# Mutations in a nanobody designed against ribosomal protein uL29

The target is large ribosomal subunit protein uL29 from Berkelbacteria bacterium.

Target sequence: MSQSNKFLTSIRKYDPKKLTEEIGKRNEAIRTLRFDLGFGTVSSLKDLRVARRELAQLKTVLKEKSLAETK

Starting nanobody, numbered sequentially along the chain: DVQLQASGGGSVQAGGSLRLSCVASQNIDSFALMGWYRQVPGSQRERVALINDASTELAGSVEGRFTISRDNAKNSIYLQMNNLKPEDSAVYYCRAVSSASYWGQGTQVTVSS

Backbone model:
């Protein structure tokens, strides 16, 4: 199972509250990682790419769950 | 204030194993990610492994030999290093990322051929 599939499988088990919390953490971390990358003191580009991918996946799953529960 | 305490380094012959530990001063679920990085003199710290609540990632050079794990009850992450090679020799740092990057003090790993 790829890293992306493992993450998706795990977060689909989260309730909307947990998903919202994880989105907030990713937004904060992306800001931090962009700051670190600008100083060039650590190789953070791959870390930033991972955080951005996970943020997008979390938002997608949250939207799926929100749509499923509107009825 | 976040403090990370790394330990478990040492000297080992090629093919040997070591287990690194990193203990955080707070609940590690509060971080978006944690990981292990390593540095040789004159280079940037390079990523070895990342972990969060849902997944792990390993650098290609250590995949199949290293395993990262976490224990929320102990506020800790671990790096199990098997089949160590001389090129794995470095100072290893743990990192946690949230509103800032937090770094532990390094722990030296030395692998002799």
């Amino acid at each position: 199972m790829s890293q992306s599939n493992k993450f998706l499988t795990s977060i689909r088990k989260y309730d909307p509250k947990k998903l919202t919390e994880e989105i907030g953490k990713r937004n904060e971390a992306i800001r931090t990682l962009r700051f670190d990358l600008g100083f060039g003191t650590v190789s953070s580009l791959k870390d930033l790419r991972v955080a951005r991918r996970e943020l997008a996946q979390l938002k997608t799953v949250l939207k799926e769950k929100s749509l499923a529960e509107t009825k | 204030d976040v403090q990370l305490q790394a330990s478990g380094g040492g000297s080992v012959q090629a093919g040997g194993s070591l287990r690194l530990s990193c203990v955080a001063s707070q609940n590690i679920d509060s971080f978006a990610l944690m990981g292990w990085y390593r540095q040789v003199p004159g280079s940037q710290r390079e990523r070895v492994a990342l972990i969060n609540d849902a997944s792990t990632e390993l650098a290609g050079s250590v995949e199949g030999r290293f395993t990262i794990s976490r224990d929320n009850a102990k506020n800790s992450i671990y790096l199990q290093m098997n089949n160590l090679k001389p090129e794995d020799s470095a100072v290893y740092y743990c990192r946690a990322v949230s509103s800032a990057s937090y770094w532990g003090q390094g722990t030296q790993v030395t692998v002799s051929s």

All structures and binding outcomes described here are computed predictions, not measurements.

## A54D/S98G

In the starting design, which is the first baseline, Ala54 in CDR2 rests against target Phe7, and the backbone of Ser98 in CDR3 hydrogen-bonds to target Thr32. The variant is predicted to bind worse. Asp54 bonds to target Lys6 and Ser10, and Gly98 keeps the backbone bond, but binder Ser55 and Glu57 lose their links to target Glu54 and Arg53. These losses may outweigh the gains.

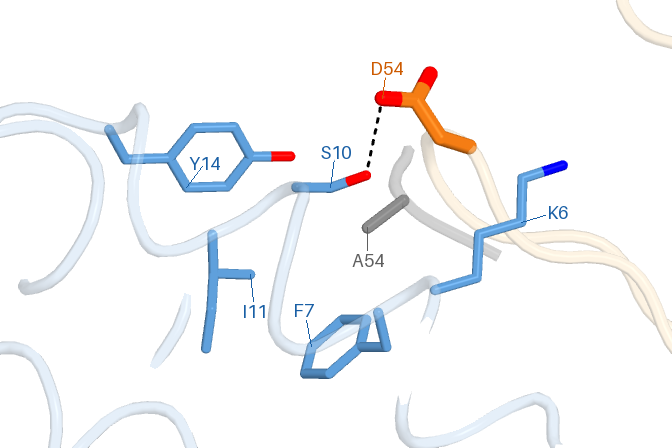
A54D beside target Lys6, Phe7 and Ser10, with the old side chain gray, the new one orange and target residues blue. Dashes in these pictures mark polar contacts in a single prediction; the text follows the consensus of the predictions, so the two can differ.

## A54Y/T56S

Both mutations fall in CDR2, where Ala54 touches target Phe7 and the Thr56 backbone bonds to target Gln3. The calculation disfavors the pair. No reliable structure of the complex emerges, so contacts cannot explain the result.

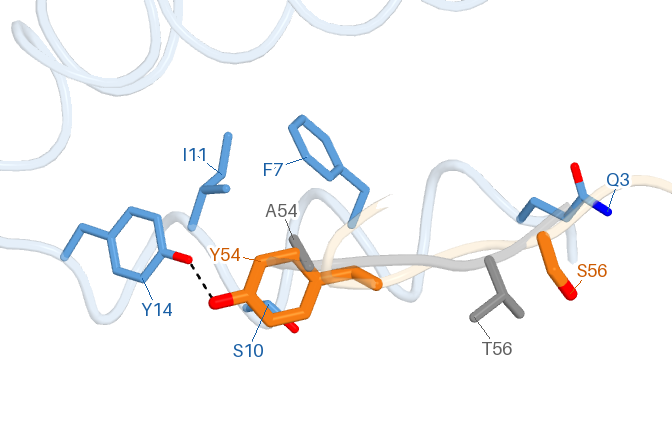
A54Y/T56S with target Gln3, Phe7 and Tyr14.

## D53S/S55G

In CDR2, Asp53 forms a salt bridge with target Arg26 and a hydrogen bond with Tyr14, close to the like-charged Glu22. Binder Ser55 touches target Phe7 and bonds to Glu54. Predicted binding is worse. Ser53 only grazes target Tyr14, Gly55 makes little contact, and the bridge from binder Glu57 to target Arg53 disappears. The lost polar pairings are a likely cause.

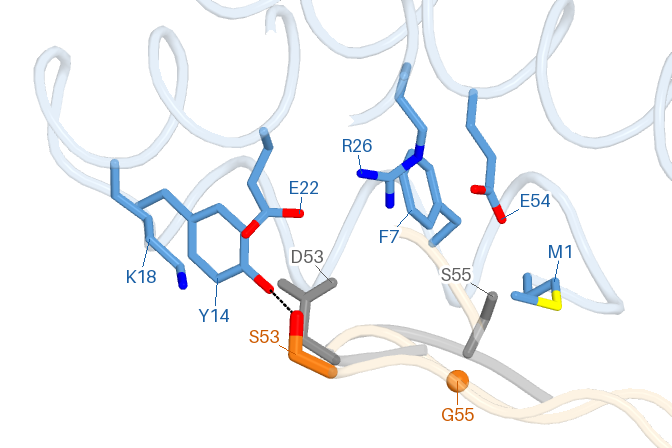
D53S/S55G with target Phe7, Tyr14, Arg26 and Glu54.

## S99N/A100E

Ser99 and Ala100 in CDR3 both bond to target Thr32 through their backbones, and Ser99 also lies against target Glu28. The variant is predicted to bind about as well as the baseline, which is retained. Asn99 and Glu100 preserve these contacts, probably because backbone bonds depend little on the side chain.

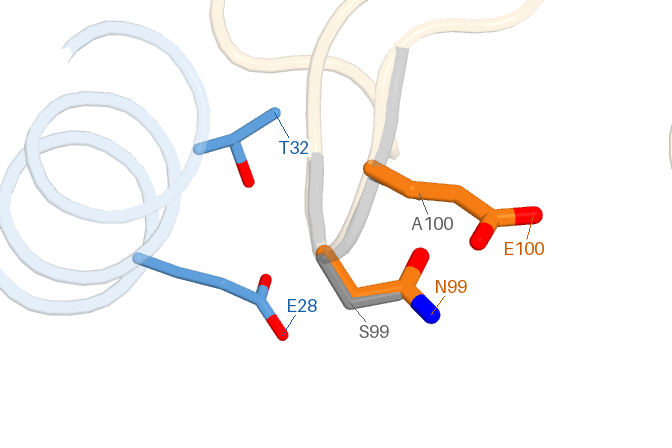
S99N/A100E with target Glu28 and Thr32.

## A54D

Here aspartate replaces Ala54, the CDR2 neighbor of target Phe7, with no accompanying mutation. The calculation strongly disfavors it. The binder cannot be placed with confidence, leaving the cause unclear, but the aspartate is evidently costly by itself in the starting sequence.

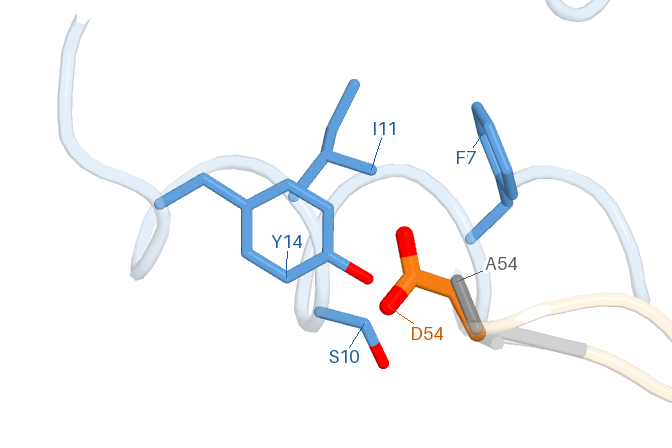
A54D laid onto the earlier design's pose, with target Phe7, Ser10, Ile11 and Tyr14.

## A54M

Methionine puts a long, nonpolar side chain where Ala54 meets target Phe7. This variant is predicted to bind worse. Met54 reaches target Tyr14 as well as Phe7, but binder Asp53, Ser55 and Glu57 lose their respective contacts with target Tyr14, Phe7 and Arg53. The added packing appears to come at the expense of the rest of CDR2.

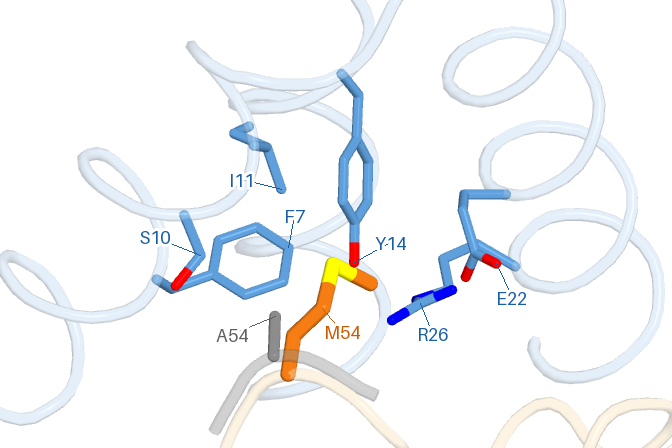
A54M with target Phe7, Ile11 and Tyr14.

## E57I/A100V

Glu57 in CDR2 forms a salt bridge with target Arg53, while the Ala100 backbone in CDR3 bonds to target Thr32. With both replaced, predicted binding is far worse. There is no dependable pose to inspect. Isoleucine cannot make the salt bridge, but the branched valine may also contribute.

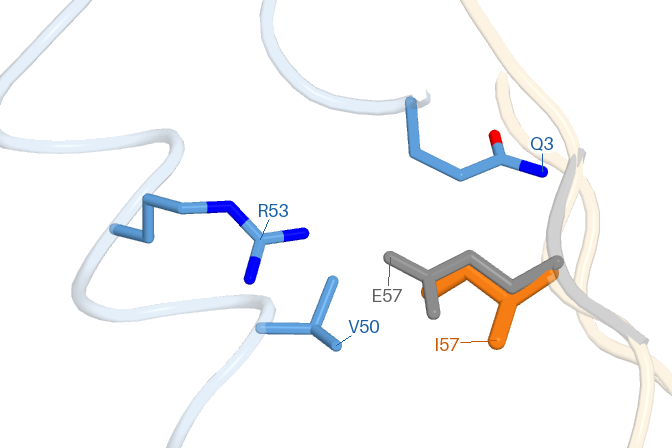
E57I laid onto the earlier design's pose, with target Gln3, Val50 and Arg53.

## S98G

This mutation removes the side chain of Ser98, whose backbone bonds to target Thr32. Predicted binding is essentially unchanged, and the baseline stays. Gly98 keeps the bond, suggesting that the hydroxyl is dispensable. In the framework, Tyr37 shifts from target Val42 to Ser43, and Trp103 also leaves target Val42.

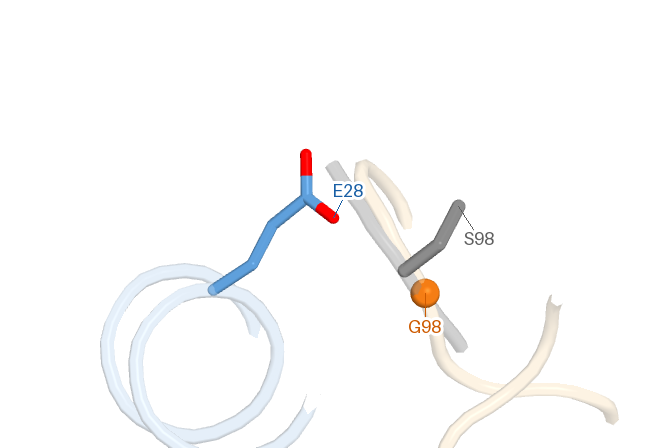
S98G with target Glu28.

## S99L/S101R

In CDR3, Ser99 touches target Glu28 and bonds to Thr32, and Ser101 hydrogen-bonds to target Asp36. The pair is strongly disfavored by the calculation. Although arginine could in principle pair with Asp36, no trustworthy pose results. Crowding by the larger side chains is possible, but neither mutation is isolated.

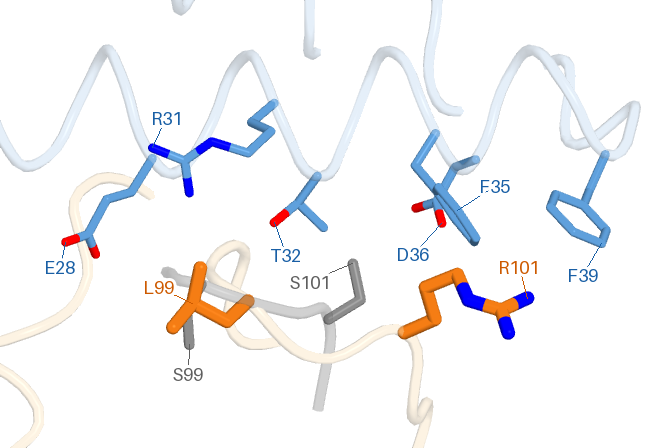
S99L/S101R with target Glu28, Thr32, Phe35 and Asp36.

## E57D/S101N

Glu57, the partner of target Arg53, is shortened, and Ser101, the partner of target Asp36, becomes an amide. The variant is predicted to bind worse. Asn101 still bonds to Asp36, whereas Asp57 switches to target Lys46. The shorter acid may not reach Arg53, though the cost could equally lie with the larger residue at position 101.

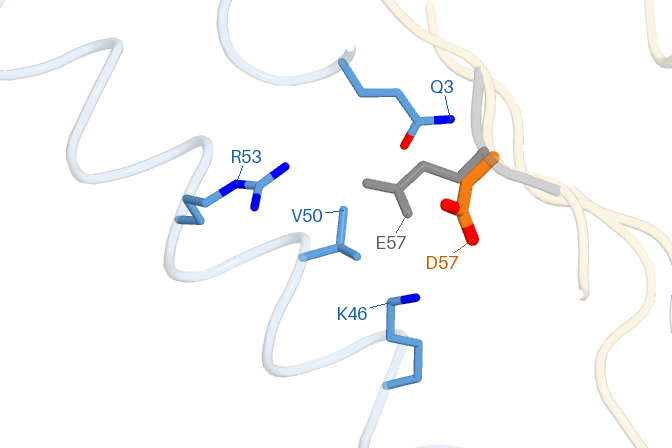
E57D with target Lys46, Val50 and Arg53.

## L50F/S99Y

Aromatic rings replace Leu50 in CDR2, which lies against target Asp47, and Ser99 in CDR3, which contacts target Glu28 and Thr32. The calculation shows no clear preference, so neither is kept. Phe50 meets target Val50 instead, Tyr99 retains the serine's contacts, and binder Ser55 leaves target Phe7. Both sites seem to have room for a ring.

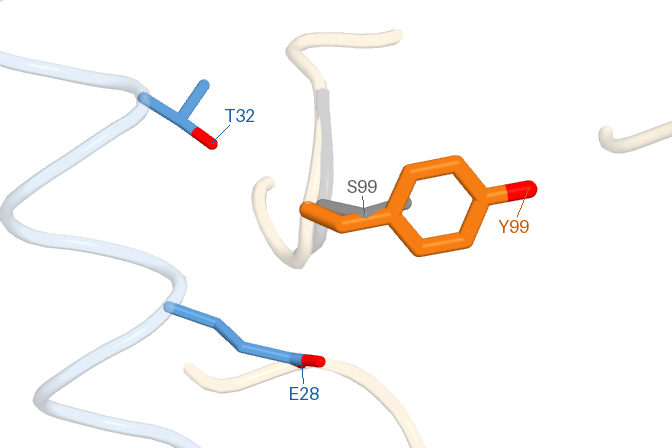
S99Y with target Glu28 and Thr32.

## T56S/E57D

These conservative CDR2 mutations affect Thr56, whose backbone bonds to target Gln3, and Glu57, which pairs with target Arg53. Predicted binding stays about level, leaving the baseline in place. Both new residues merely brush Gln3. The Arg53 bridge therefore seems dispensable here, and its loss alone is unlikely to explain the earlier declines.

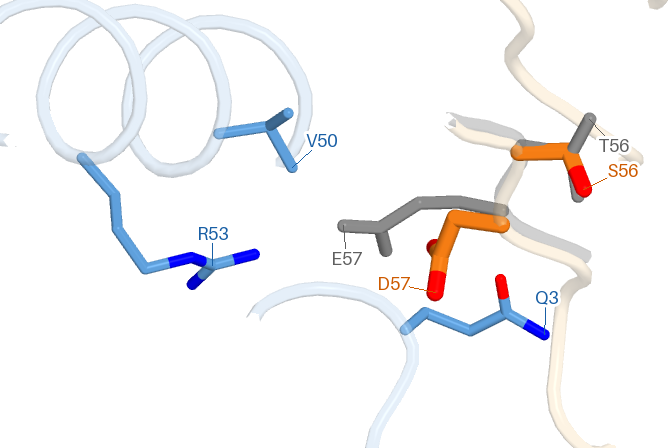
T56S/E57D with target Gln3, Val50 and Arg53.

## D53Y/E57D

Tyrosine replaces Asp53, the partner of target Tyr14 and Arg26, while aspartate again replaces Glu57 opposite target Arg53. The calculation disfavors this variant and gives no reliable pose. Because E57D is tolerated alongside T56S, suspicion falls on the bulky, uncharged Tyr53, although it is not tested alone.

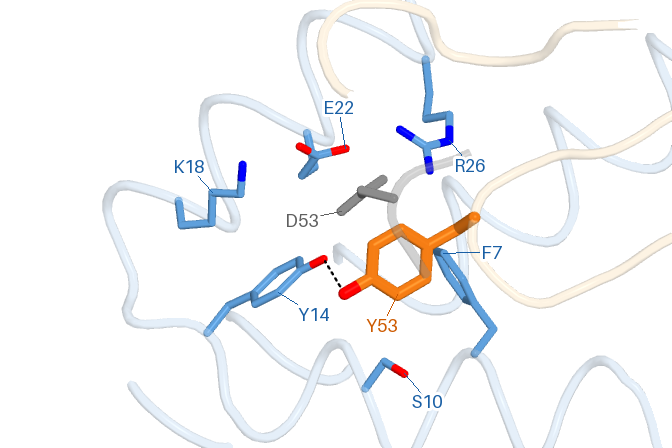
D53Y with target Tyr14, Glu22 and Arg26.

## R95L

Arg95 in CDR3 forms salt bridges with target Asp36 and Asp47 and hydrogen-bonds to Ser44. With leucine in its place, the nanobody is predicted to bind worse. Leu95 makes only marginal contact with target Asp47. A short, neutral side chain probably leaves this acidic patch without a suitable partner.

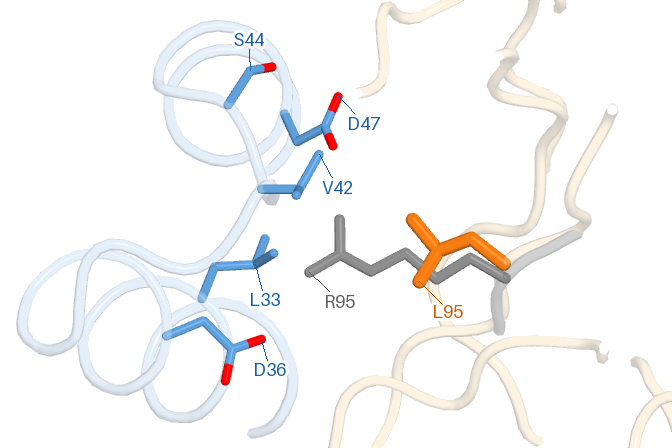
R95L with target Asp36, Ser44 and Asp47.

## F31G/S98T

Phe31 in CDR1 only skims target Lys25, and Ser98 in CDR3 makes its backbone bond to target Thr32. The variant is predicted to bind far worse. Its placement is uncertain, and the old contacts do not explain so large a drop. Glycine may loosen CDR1, or the branched threonine may distort CDR3.

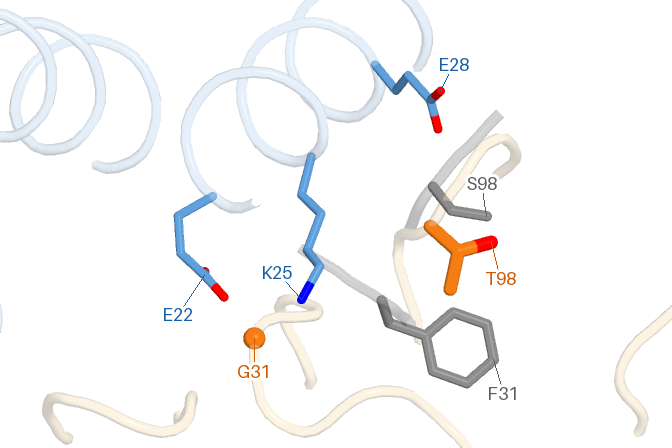
F31G/S98T with target Glu22, Lys25 and Glu28.

## L33F/T56S

Binder Leu33 in CDR1 scarcely reaches the target's own Leu33, and the Thr56 backbone in CDR2 bonds to target Gln3. The calculation favors this variant, which becomes the baseline. Phe33 settles against target Leu33 and Asp47, and Ser56 keeps the backbone bond, although binder Ser55 loses its bond to target Glu54. The ring plausibly fills space that leucine leaves empty, but a contribution from T56S cannot be excluded.

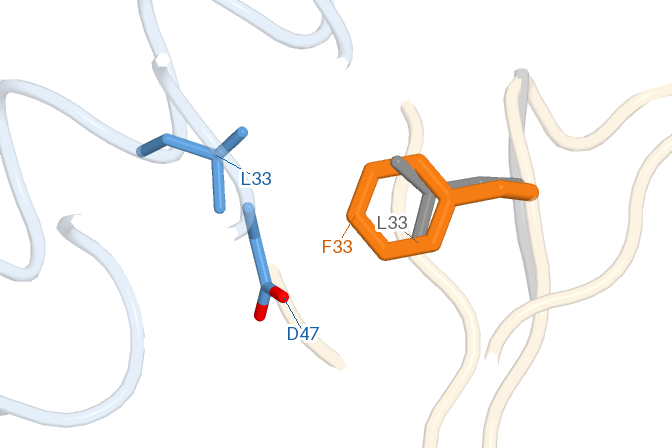
L33F with target Leu33 and Asp47.

## A54D/S56I

In the new baseline, Ala54 touches target Phe7 and makes a backbone bond to Ser10, while Ser56 bonds to target Gln3. The variant is predicted to bind better, and both mutations are carried forward. Asp54 nestles among target Phe7, Ser10, Ile11 and Tyr14, hydrogen-bonding to Ser10 and Tyr14 despite the nearby negative charge of Glu22. Binder Ile56 keeps the Gln3 bond.

Elsewhere, binder Phe33 trades target Leu33 for Arg26, Ala29 and Val50, Asp53 loses its bond to target Tyr14, and Ser55 leaves target Phe7. Since A54D alone is strongly disfavored in the starting design, its effect appears to depend on context. Phe33, Ile56 or both may seat the binder so that the carboxylate finds hydroxyl partners.

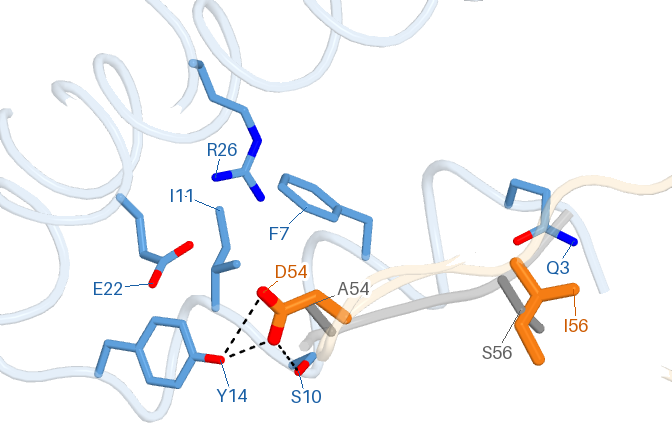
A54D/S56I with target Gln3, Phe7, Ser10, Ile11 and Tyr14.

## V97I

Val97 in CDR3 sits against Ala29, Thr32 and Leu33 on a target helix. Isoleucine is favored by the calculation and joins the baseline. Ile97 touches target Ala29 and Leu33 but no longer Thr32. It gains no new partner, so the contacts do not explain the improvement, though the extra carbon may fit this nonpolar patch more snugly.

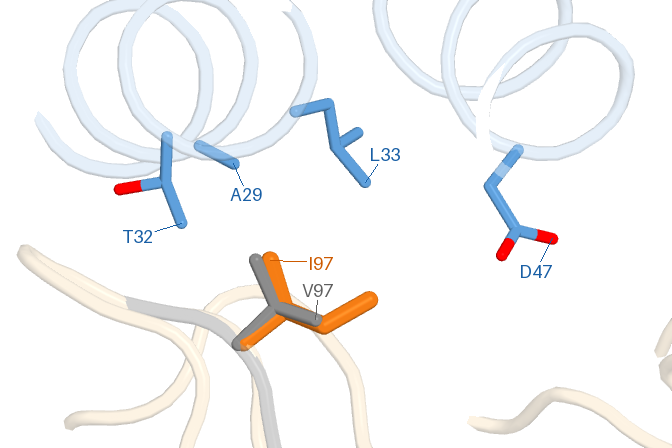
V97I with target Ala29, Thr32 and Leu33.

## F33K

Lysine replaces binder Phe33, which now lies among target Arg26, Ala29, Val50, Ala51 and Glu54. Predicted binding is far worse, and phenylalanine is retained. Lys33 forms a salt bridge with target Glu54 but loses the ring's packing. Binder Leu50 and Asn52 also lose contacts with target Val50 and Glu54, while framework Gln44 gains contacts with target Gly40, Thr41 and Ser43. A charge pair apparently cannot replace a ring filling this site.

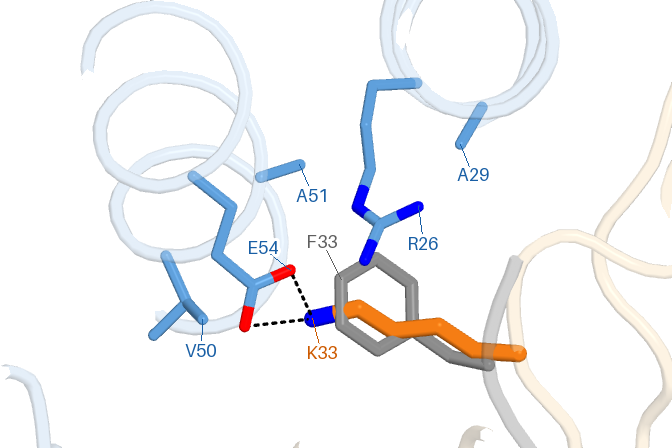
F33K with target Arg26, Ala29, Val50, Ala51 and Glu54.

## L33F/A54D/T56I/V97I

The best design overall combines these mutations. It is predicted to bind far better than the starting nanobody, and its interface is modelled with confidence.

Final sequence: DVQLQASGGGSVQAGGSLRLSCVASQNIDSFAFMGWYRQVPGSQRERVALINDDSIELAGSVEGRFTISRDNAKNSIYLQMNNLKPEDSAVYYCRAISSASYWGQGTQVTVSS

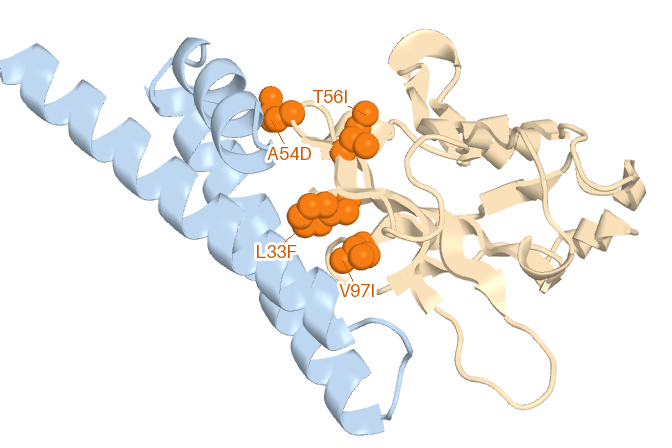
The final complex, with the target pale blue, the binder pale orange and the side chains that differ from the start as orange spheres.

The predictions favor nonpolar bulk against the target's helices: an aromatic ring at binder position 33, near target Ala29, Val50 and Ala51, and isoleucine at 97, against target Ala29 and Leu33. Beside this packing, they favor arginine at 95 to pair with target Asp36 and Asp47. Binder Tyr37, Arg47 and Ser101 engage the same acidic patch, and both variants that enlarge Ser101 are disfavored, each with a second mutation.

In CDR2, the predictions favor short polar side chains, with Asn52 and Ser55 bonding to target Glu54, and Asp54 to target Ser10 and Tyr14. Asp54 is favored only in the company of Phe33 and Ile56, so a mutation rejected in one background can merit another test once the interface changes. Binder positions 98 to 100 hold target Thr32 through the backbone and accept several side chains without predicted gain.

The changes to avoid, by these calculations, are lysine at 33, leucine at 95 and, at least in the starting background, bulky residues at 54. Variants that replace Asp53, Phe31 or the acid at 57 with another kind of residue are also disfavored, though only paired mutations test them. A new salt bridge or added packing is not enough for better predicted binding when neighboring contacts are given up for it.